Editing a nanobody against a class IV aminotransferase

The target was a class IV aminotransferase from Candidatus Roizmanbacteria, possibly a single domain of it: MLYLNHHRHILEGTTSNFFTVIGGTLITPKGGILLGITRGVVIELAKKLIIPIIETDLLYSQIPLFDEAFITASNKEVMPVVEIDDQIVGNGKVGRITKRLMSAYTLLR

The starting binder was a nanobody of 115 residues: QVQLVESGGGLVQAGGSLRLSCAASGFISSDDNMYWYRQAPGKEREWVAAILSKIRLIEYADSVKGRFTISRDNAKNTVYLQMNSLKPEDTAVYYCYVTNDDDYWGQGTQVTVSA

Modelled complex:
């Protein structure tokens, strides 16, 4: 479940932070959210792996452009999201950038 | 196949300006994301500026906001980085980067900012 602000910006999930990939760039919301520890770890992993990572607002209307999505939460690692409100994300499969981050996160632990 | 060639680097005094160019050969879609990265001696490579074409977003690292401008000329298949109010800490090798299904890096161009 994703929370939206008044401008229909995607903020975060119920117990998690949200990430998407658009055109090879990892994007996560920055405003009006709780910054989870796992979110911070994933951002630093992306920088280390030289995966472009930008913290900026995401609009609900942009979901058709998402190639990949995942959520992060304390002690839940990187969890892929392949569908949002009956909309398929990308091709409906776990994407390559998500897999890289899942693998990198696992090796940290 | 895409090949990227950066140019426009050099030595400049603090407060000065430089304009970097990144000429792409091969096919680049108007929807492809385009970036500038830099790497200072002994530091990790970091992004500087990005054009996220599909969502029409231009973003900058906090350290360069207000001083650097990224732009794109689709007719020339070229990305630019206008660098103003340069500081010694901007000294680095600057790399052009394009991603779609594959990652493409240029060879880099040196920028040196003297005090």
């Amino acid at each position: 479940m994703l929370y939206l602000n008044h401008h229909r910006h995607i903020l975060e999930g119920t117990t998690s932070n949200f990430f998407t990939v658009i055109g090879g760039t990892l994007i996560t919301p920055k405003g009006g959210i709780l910054l989870g520890i796992t979110r911070g770890v994933v951002i630093e992993l992306a920088k280390k792996l030289i995966i472009p990572i930008i913290e900026t607002d995401l609009l609900y209307s942009q979901i058709p452009l998402f190639d990949e999505a995942f959520i992060t939460a304390s002690n839940k690692e990187v969890m892929p999201v392949v569908e949002i409100d009956d909309q398929i994300v990308g091709n409906g499969k776990v994407g390559r950038i998500t897999k890289r981050l899942m693998s990198a996160y696992t090796l940290l632990r | 196949q895409v090949q990227l060639v950066e140019s426009g680097g050099g030595l400049v005094q603090a407060g000065g300006s430089l304009r970097l160019s990144c000429a792409a050969s091969g096919f680049i879609s108007s929807d492809d994301n385009m970036y500038w990265y830099r790497q200072a001696p002994g530091k990790e490579r970091e992004w500087v500026a990005a054009i996220l074409s599909k969502i029409r977003l231009i973003e900058y690292a906090d350290s360069v906001k207000g001083r650097f401008t990224i732009s794109r000329d689709n007719a020339k298949n070229t990305v630019y980085l206008q660098m103003n109010s340069l500081k010694p800490e901007d000294t680095a090798v600057y790399y052009c980067y394009v991603t779609n299904d594959d990652d493409y890096w240029g060879q880099g161009t040196q920028v040196t900012v003297s005090a």

The site on the target comprised the strand residues Ile22, Thr25, Ile27, Ile53, Ile54 and Thr56, the loop residues Gly23, Gly24, Lys30, Ile50, Ile51 and Pro52, and the helical residues Gln62, Leu65 and Arg96. Numbering runs sequentially along each chain and follows no antibody scheme.

None of these binders was made or tested; all structures and binding effects were computed. Each trial was compared with the reference, meaning the best design up to that point.

Trial 1 changed the binder's aspartate 103 to asparagine, at a CDR3 position with no steady target contact. The edit was predicted to be neutral for binding and was not kept. Asn103 made no lasting contact either, so the charge apparently mattered little.

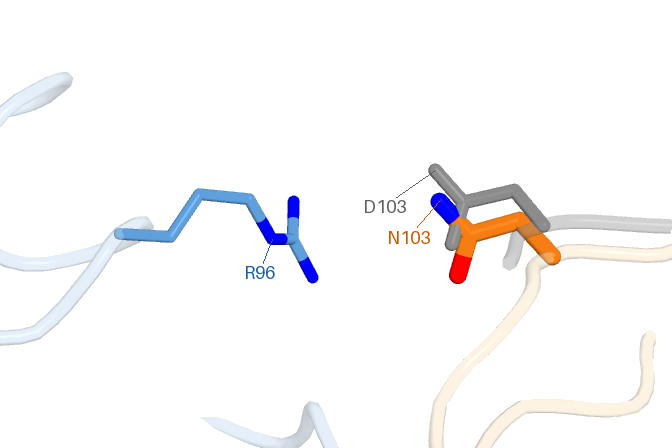
Aspartate 103 to asparagine near the target's Arg96, with the old side chain gray, the new one orange and target residues blue. Throughout, dashed lines are the polar contacts of just the one model drawn; the text follows the consensus of the predictions, so the two can differ.

Trial 2 changed isoleucine 55 to phenylalanine and leucine 57 to phenylalanine in CDR2. Ile55 had rested against the target's Ile22 and Gln62, and Leu57 against its Thr56. With both introduced, predicted binding declined, and they were dropped. The rings kept those contacts, and Phe55 also reached the target's Ile27 and Leu58. However, the binder's Leu52 lost the target's Ile27, and the binder's Glu59 lost its hydrogen bond to Thr56. The added bulk may have displaced these neighbors.

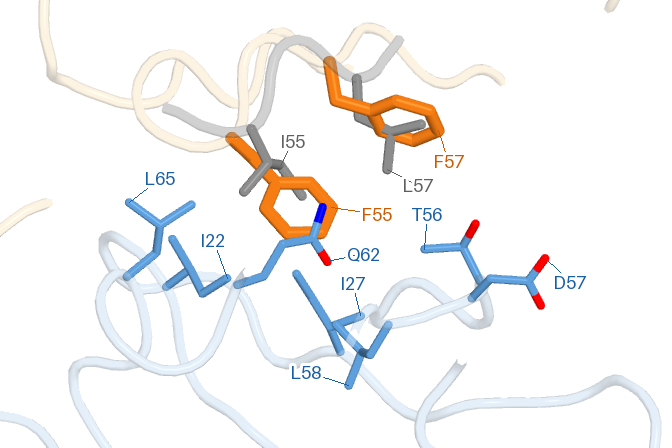
Isoleucine 55 and leucine 57 each to phenylalanine, with the target's Ile22, Ile27, Thr56, Leu58 and Gln62.

Trial 3 changed leucine 52 to isoleucine and isoleucine 55 to leucine in CDR2. Leu52 had touched the target's Thr25, Ile27 and Ile54, and Ile55 its Ile22 and Gln62. This binder was a stronger predicted hit and became the reference. Ile52 gave up Ile27, while Leu55 kept the same partners. Moving the branch points preserved size and hydrophobicity and perhaps improved the fit, though neither edit could be credited alone.

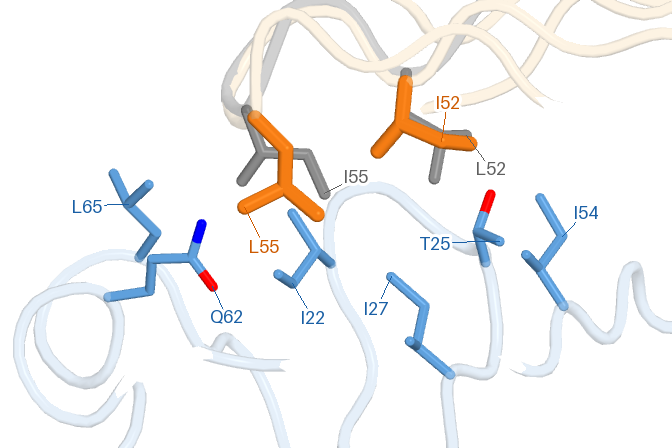
Leucine 52 to isoleucine and isoleucine 55 to leucine, with the target's Ile22, Thr25, Ile27, Ile54 and Gln62.

Trial 4 changed arginine 56 to glutamate, at a CDR2 position that made no regular contact with the target. The reversal of charge was predicted to be neutral for binding, and the reference stood. Glu56 also stayed clear of the target, which probably explained the tolerance.

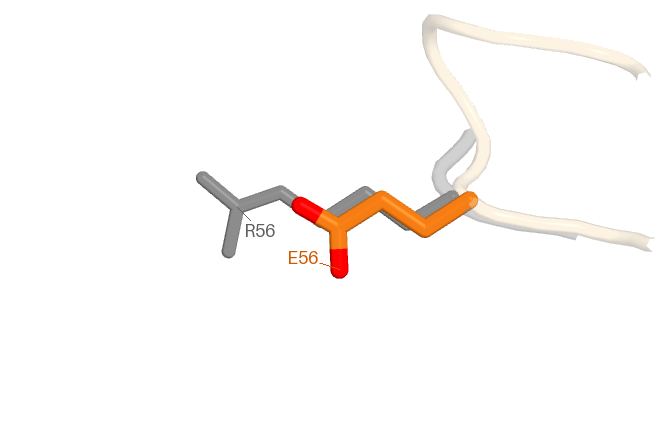
Arginine 56 to glutamate, with no target residue close enough to draw.

Trial 5 changed leucine 55 to phenylalanine and glutamate 59 to histidine in CDR2. Leu55 had touched the target's Ile22 and Gln62, while Glu59 lay against its Ile54 and hydrogen-bonded to its Thr56. Modelled binding declined, and the pair was discarded. Phe55 added the target's Ile27, Leu58, Leu65 and Phe66, and the binder's Asp103 gained a salt bridge to Arg96. His59 kept Ile54 but lacked the hydrogen bond. As in trial 2, the wider contacts may not have repaid the loss of that bond or the cost of fitting a ring.

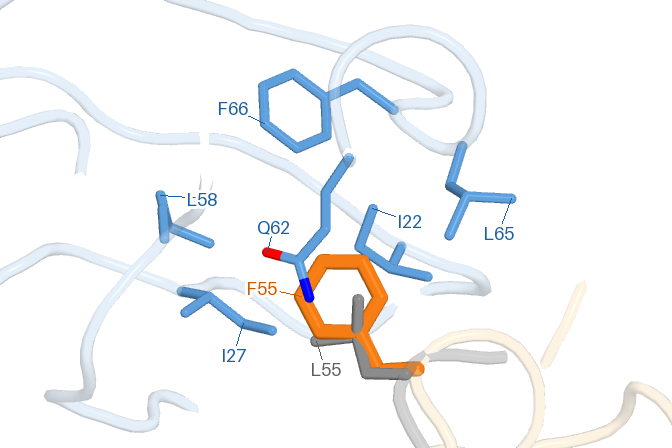
Leucine 55 to phenylalanine, with the target's Ile22, Ile27, Leu58, Gln62, Leu65 and Phe66.

Trial 6 changed tyrosine 35 to glutamate in CDR1. Tyr35 had lain against the target's Thr25 and Pro52 and hydrogen-bonded to Thr25. This binder was a far weaker predicted hit and was set aside. Glu35 kept the hydrogen bond but lost the packing. The binder's Tyr37 gained contact with Pro52, while its Trp47 lost a hydrogen bond to the backbone of the target's Ile53. A carboxylate was probably a poor substitute for a ring on this largely nonpolar surface.

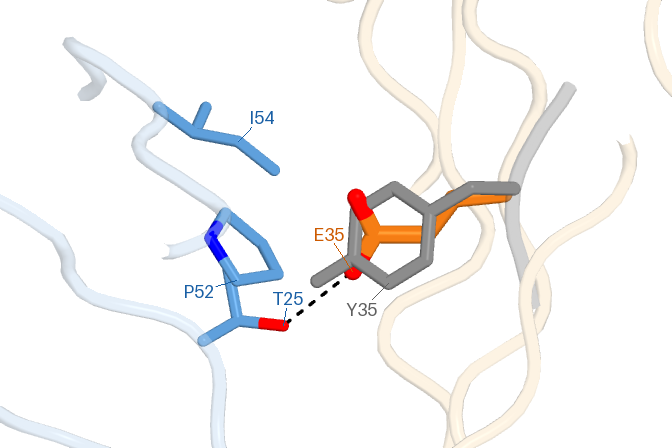
Tyrosine 35 to glutamate, with the target's Thr25, Pro52 and Ile54.

Trial 7 changed threonine 99 to valine and aspartate 103 to serine in CDR3. Thr99 had sat against the target's Gly24, and Asp103 had only grazed its Arg96. Together the edits were predicted to be neutral for binding and were not retained. Val99, similar in shape to threonine, still met Gly24, and Ser103 had no steady partner. Neither the old hydroxyl nor the charge seemed essential.

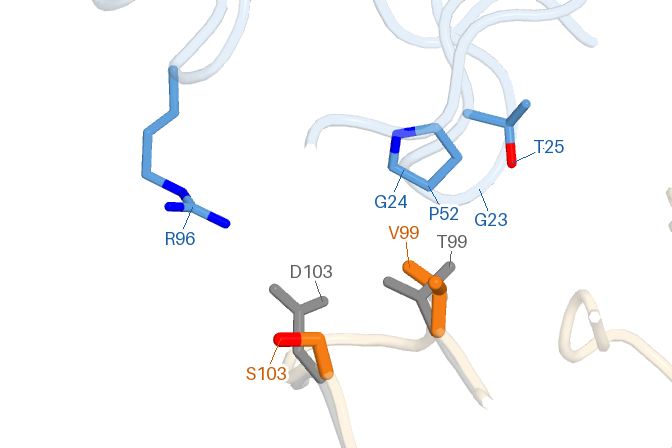
Threonine 99 to valine and aspartate 103 to serine, with the target's Gly24 and Arg96.

Trial 8 changed leucine 55 to asparagine, at the CDR2 position touching the target's Ile22 and Gln62. Predicted binding declined steeply, and the reference stood. The variant could not be placed reliably on the target. Asparagine is close to leucine in size but polar, which suggested that this position needed a hydrophobic side chain.

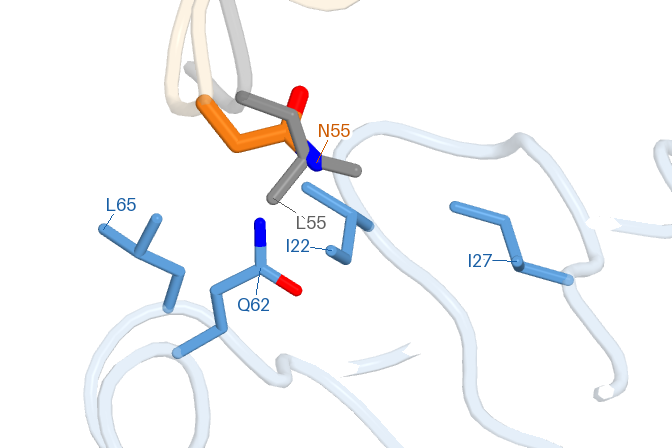
Leucine 55 to asparagine, with the target's Ile22, Ile27, Gln62 and Leu65.

Trial 9 changed tyrosine 35 to glutamine in CDR1 and isoleucine 52 to histidine in CDR2. Tyr35 had touched the target's Pro52 and Thr25, hydrogen-bonding to the latter, and Ile52 had touched its Thr25 and Ile54. This binder was a far weaker predicted hit and was dropped. Its binding position was uncertain. Both edits brought polar groups to a mostly hydrophobic patch, and either might have been responsible.

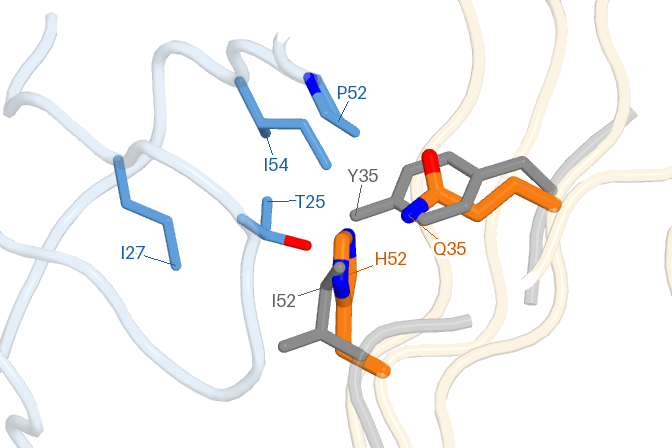
Tyrosine 35 to glutamine and isoleucine 52 to histidine, laid onto the earlier design's pose, with the target's Thr25, Pro52 and Ile54.

Trial 10 changed methionine 34 to alanine, at a CDR1 position without a steady target contact. The edit was predicted to be neutral for binding and was not kept. Ala34 was likewise out of contact, so the shortening presumably left the interface intact.

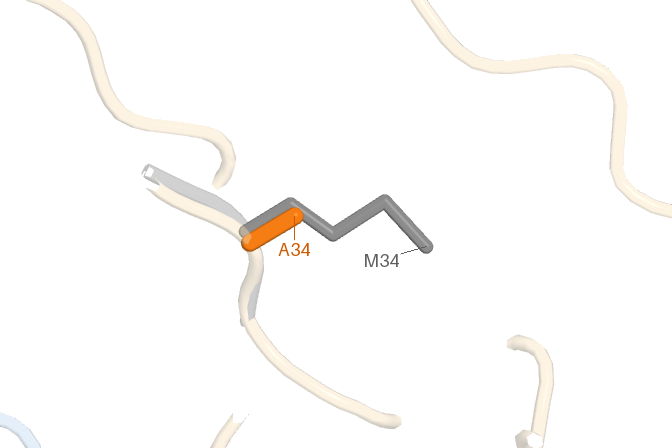
Methionine 34 to alanine, with no target residue near enough to draw.

Trial 11 changed lysine 54 to leucine and leucine 57 to asparagine in CDR2. Lys54 had leaned on the target's Ile22, and Leu57 by now only brushed its Thr56. Computed binding declined, and both edits were discarded. The new residues made the same contacts, while the binder's Ile52 traded the target's Thr25 for Ile27. The loop may have shifted, but the contacts did not clearly explain the loss.

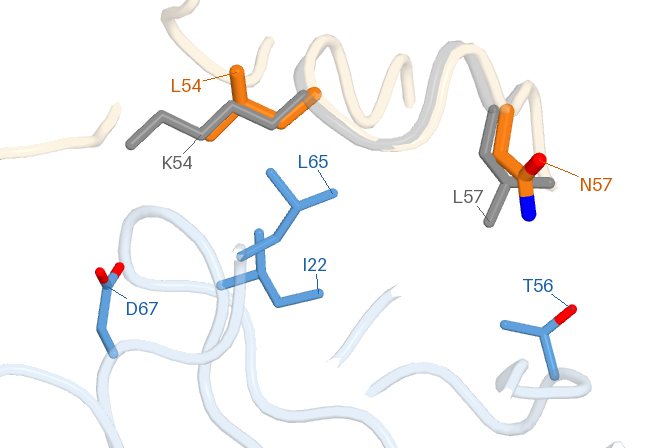
Lysine 54 to leucine and leucine 57 to asparagine, with the target's Ile22 and Thr56.

Trial 12 changed tyrosine 97 to lysine in CDR3, where the ring had rested on the target's Pro52. This binder was a weaker predicted hit, and the reference stood. Lys97 only skimmed the target's Ile50 and Pro52. The binder's Asn33 gained packing against Gly23, but its Tyr35 lost packing against Thr25, its Trp47 the bond to Ile53, and its Lys54 the contact with Ile22. A flat ring against proline probably helped seat the whole binder.

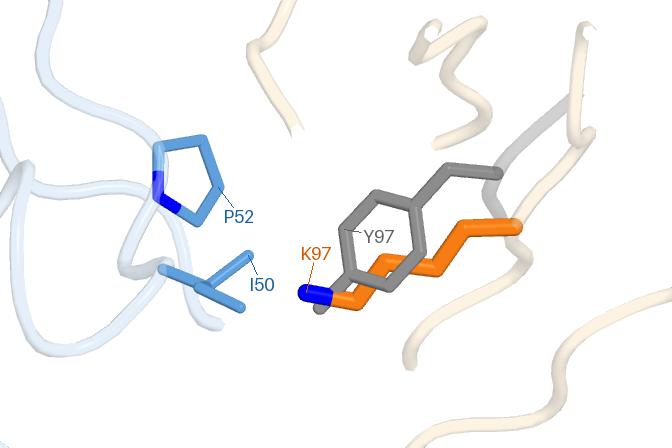
Tyrosine 97 to lysine, with the target's Ile50 and Pro52.

Trial 13 changed leucine 55 to valine and leucine 57 to tyrosine in CDR2. Leu55 had touched the target's Ile22 and Gln62, and Leu57 had brushed its Thr56. The pair was predicted to be detrimental to binding and was dropped. Tyr57 lay against the target's Thr56 and hydrogen-bonded to its Gln62 and the backbone of its Asp57, and the binder's Glu59 gained packing against Thr56. The shorter Val55, however, no longer reached Ile22, a loss that may have outweighed those gains.

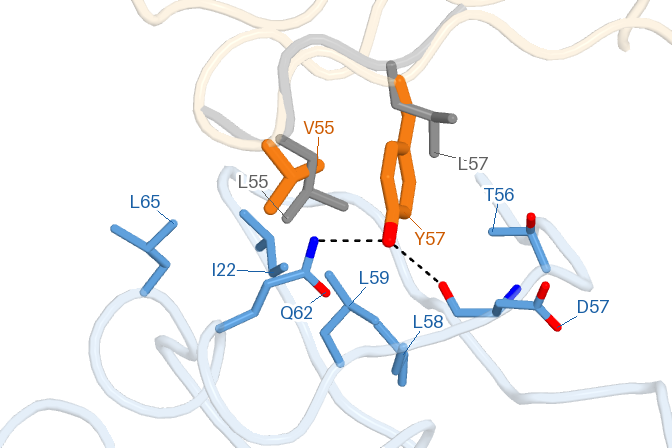
Leucine 55 to valine and leucine 57 to tyrosine, with the target's Ile22, Thr56, Asp57 and Gln62.

Trial 14 changed methionine 34 to valine in CDR1 and asparagine 100 to glycine in CDR3. Met34 had no steady partner, and Asn100 had lightly touched the target's Gly23, Gly24 and Arg96. Predicted binding improved, and this design became the reference. Val34 stayed out of contact, Gly100 grazed only the two glycines, and the binder's Tyr35 gained contact with the target's Ile54. Either edit might have let the binder settle more snugly, but the effects were not separated.

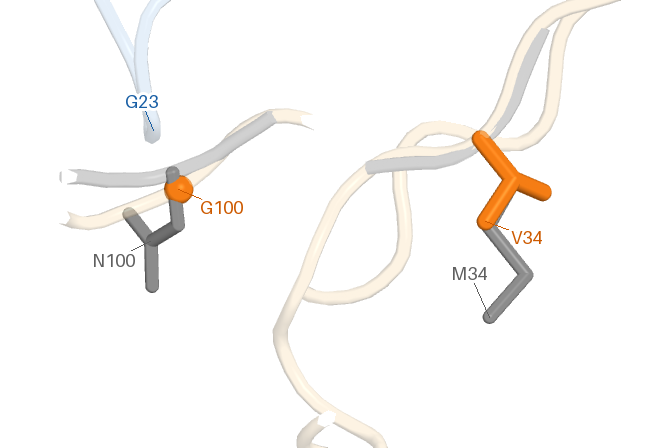
Methionine 34 to valine and asparagine 100 to glycine, with the target's Gly23.

Trial 15 changed tyrosine 35 to phenylalanine in CDR1. Tyr35 had lain against the target's Thr25, Pro52 and Ile54 and hydrogen-bonded to Thr25. This binder was a stronger predicted hit and became the reference. Phe35 kept the packing without the hydrogen bond, and the binder's Thr99 eased away from the target's Gly24. Since glutamate had kept the bond and fared poorly, the ring was probably what counted, and the hydroxyl may have been costly to bury.

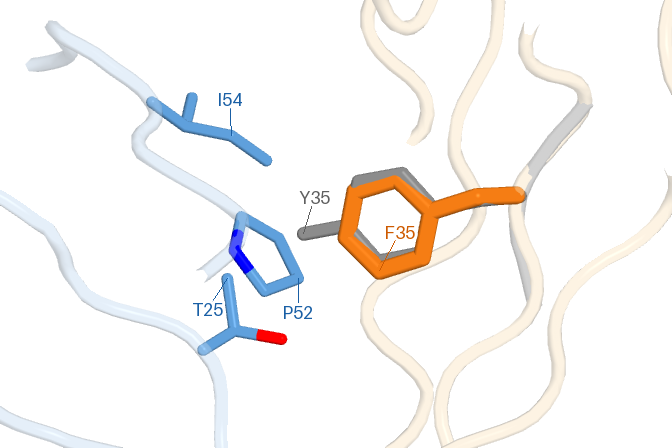
Tyrosine 35 to phenylalanine, with the target's Thr25, Pro52 and Ile54.

Trial 16 changed asparagine 33 to tyrosine in CDR1 and leucine 57 to methionine in CDR2. Asn33 had hydrogen-bonded to the target's Thr25 and the backbone of its Ile22 and Gly23, whereas Leu57 had only brushed its Thr56. The pair was predicted to be highly detrimental to binding and was discarded. No dependable model of the complex emerged. Replacing the compact, hydrogen-bonding amide with a ring was the likelier cause, although that edit was not isolated.

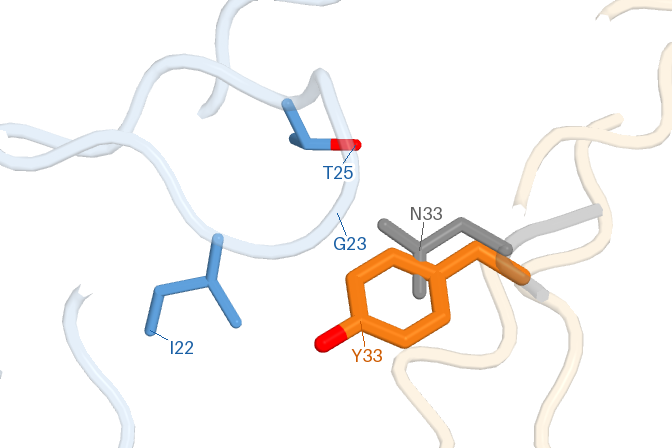
Asparagine 33 to tyrosine, with the target's Ile22, Gly23 and Thr25.

Trial 17 changed isoleucine 52 to arginine and lysine 54 to valine in CDR2. Ile52 had touched the target's Thr25 and Ile54, and Lys54 the target's Ile22. Modelled binding declined sharply, and the reference stood. The variant found no convincing position on the target. A long, charged arginine plausibly fitted badly on the nonpolar patch, though the valine may have contributed.

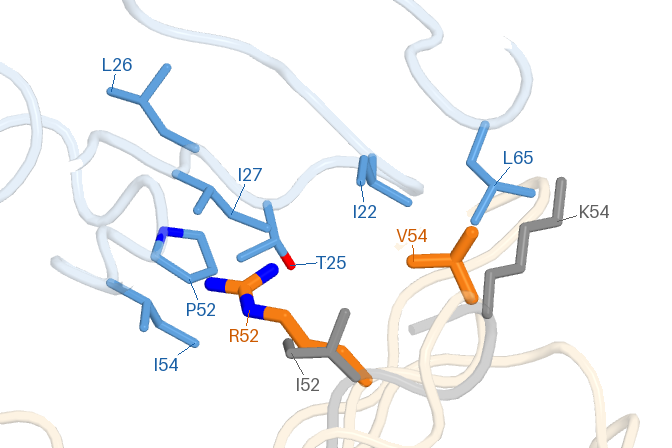
Isoleucine 52 to arginine and lysine 54 to valine, laid onto the earlier design's pose, with the target's Ile22, Thr25 and Ile54.

Trial 18 changed asparagine 33 to tyrosine in CDR1 and isoleucine 52 to histidine in CDR2. Asn33 had hydrogen-bonded to the target's Ile22, Gly23 and Thr25, and Ile52 had rested on its Thr25 and Ile54. This binder was a far weaker predicted hit and was dropped. Its placement was unreliable, as in the earlier trials containing either edit. Both rings may have crowded the area around Thr25.

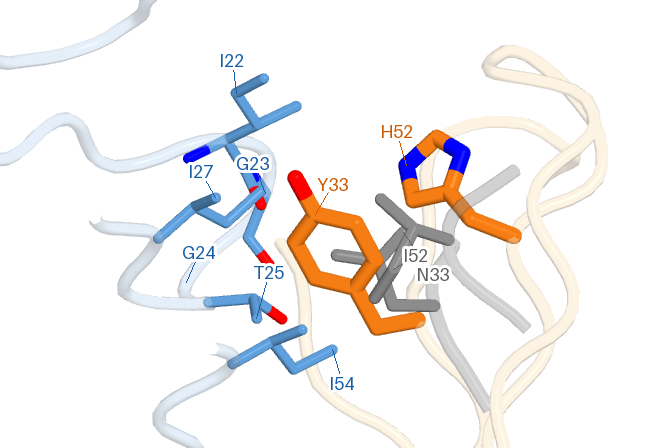
Asparagine 33 to tyrosine and isoleucine 52 to histidine, laid onto the earlier design's pose, with the target's Ile22, Gly23, Thr25 and Ile54.

Trial 19 changed phenylalanine 35 to tryptophan in CDR1 and threonine 99 to histidine in CDR3. Phe35 had lain against the target's Thr25, Pro52 and Ile54, and Thr99 had skimmed its Gly23, Gly24 and Thr25. The pair was predicted to be highly detrimental to binding and was not kept. Trp35 retained the packing and hydrogen-bonded to Thr25, His99 pressed against both glycines, and the binder's Lys54 lost the target's Ile22. Crowding was possible, but these contacts hardly explained so large a drop.

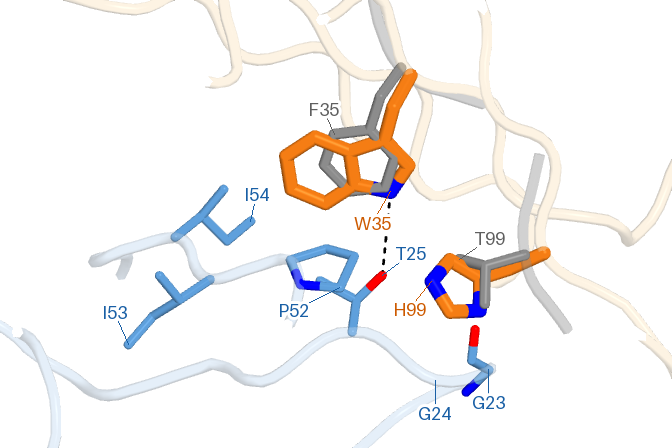
Phenylalanine 35 to tryptophan and threonine 99 to histidine, with the target's Gly23, Gly24, Thr25, Pro52 and Ile54.

The best design overall came from trial 15. It carried methionine 34 to valine, tyrosine 35 to phenylalanine, leucine 52 to isoleucine, isoleucine 55 to leucine and asparagine 100 to glycine. It was predicted to bind far better than the start, with a confidently modelled interface.

Its sequence was: QVQLVESGGGLVQAGGSLRLSCAASGFISSDDNVFWYRQAPGKEREWVAAIISKLRLIEYADSVKGRFTISRDNAKNTVYLQMNSLKPEDTAVYYCYVTGDDDYWGQGTQVTVSA

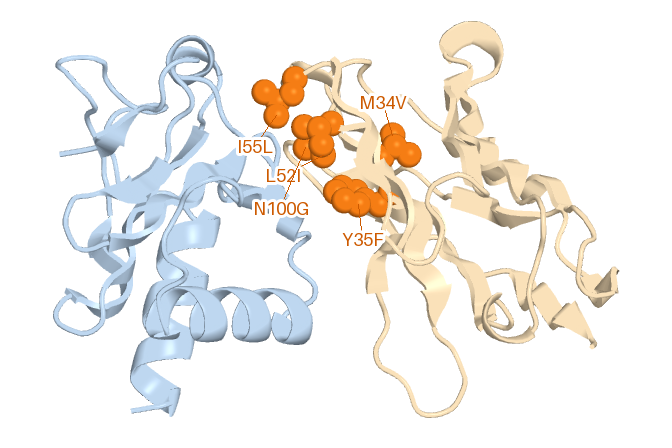
The final complex, with the target pale blue, the binder pale orange and the side chains that differ from the start as orange spheres.

For this target, the predictions favored closely fitting hydrophobic side chains: the binder's Phe35 on the target's Thr25, Pro52 and Ile54, its Ile52 on Thr25 and Ile54, its Leu55 on Ile22 and Gln62, and its Tyr97 on Pro52. They also favored keeping the binder's Asn33 for its hydrogen bonds to the target's Ile22, Gly23 and Thr25, Glu59 for its bond to Thr56, and Lys54 against Ile22, although those three were only edited in pairs. Val34 and Gly100 were favored together. The binder's framework residues Tyr37 and Trp105 on the target's Ile50, and Trp47 on its Ile53 and Ile54, completed the interface but were never varied. Binder positions 56 and 103 tolerated the edits tried.

The predictions disfavored strongly polar or charged side chains at binder positions 35, 52, 55 and 97, as well as designs with larger rings at 33, 35, 55, 57 or 99, with the caution that many of these edits came in pairs. Added contacts and hydrogen bonds often accompanied weaker predicted binding, so suitable size and polarity appeared to be the better guide.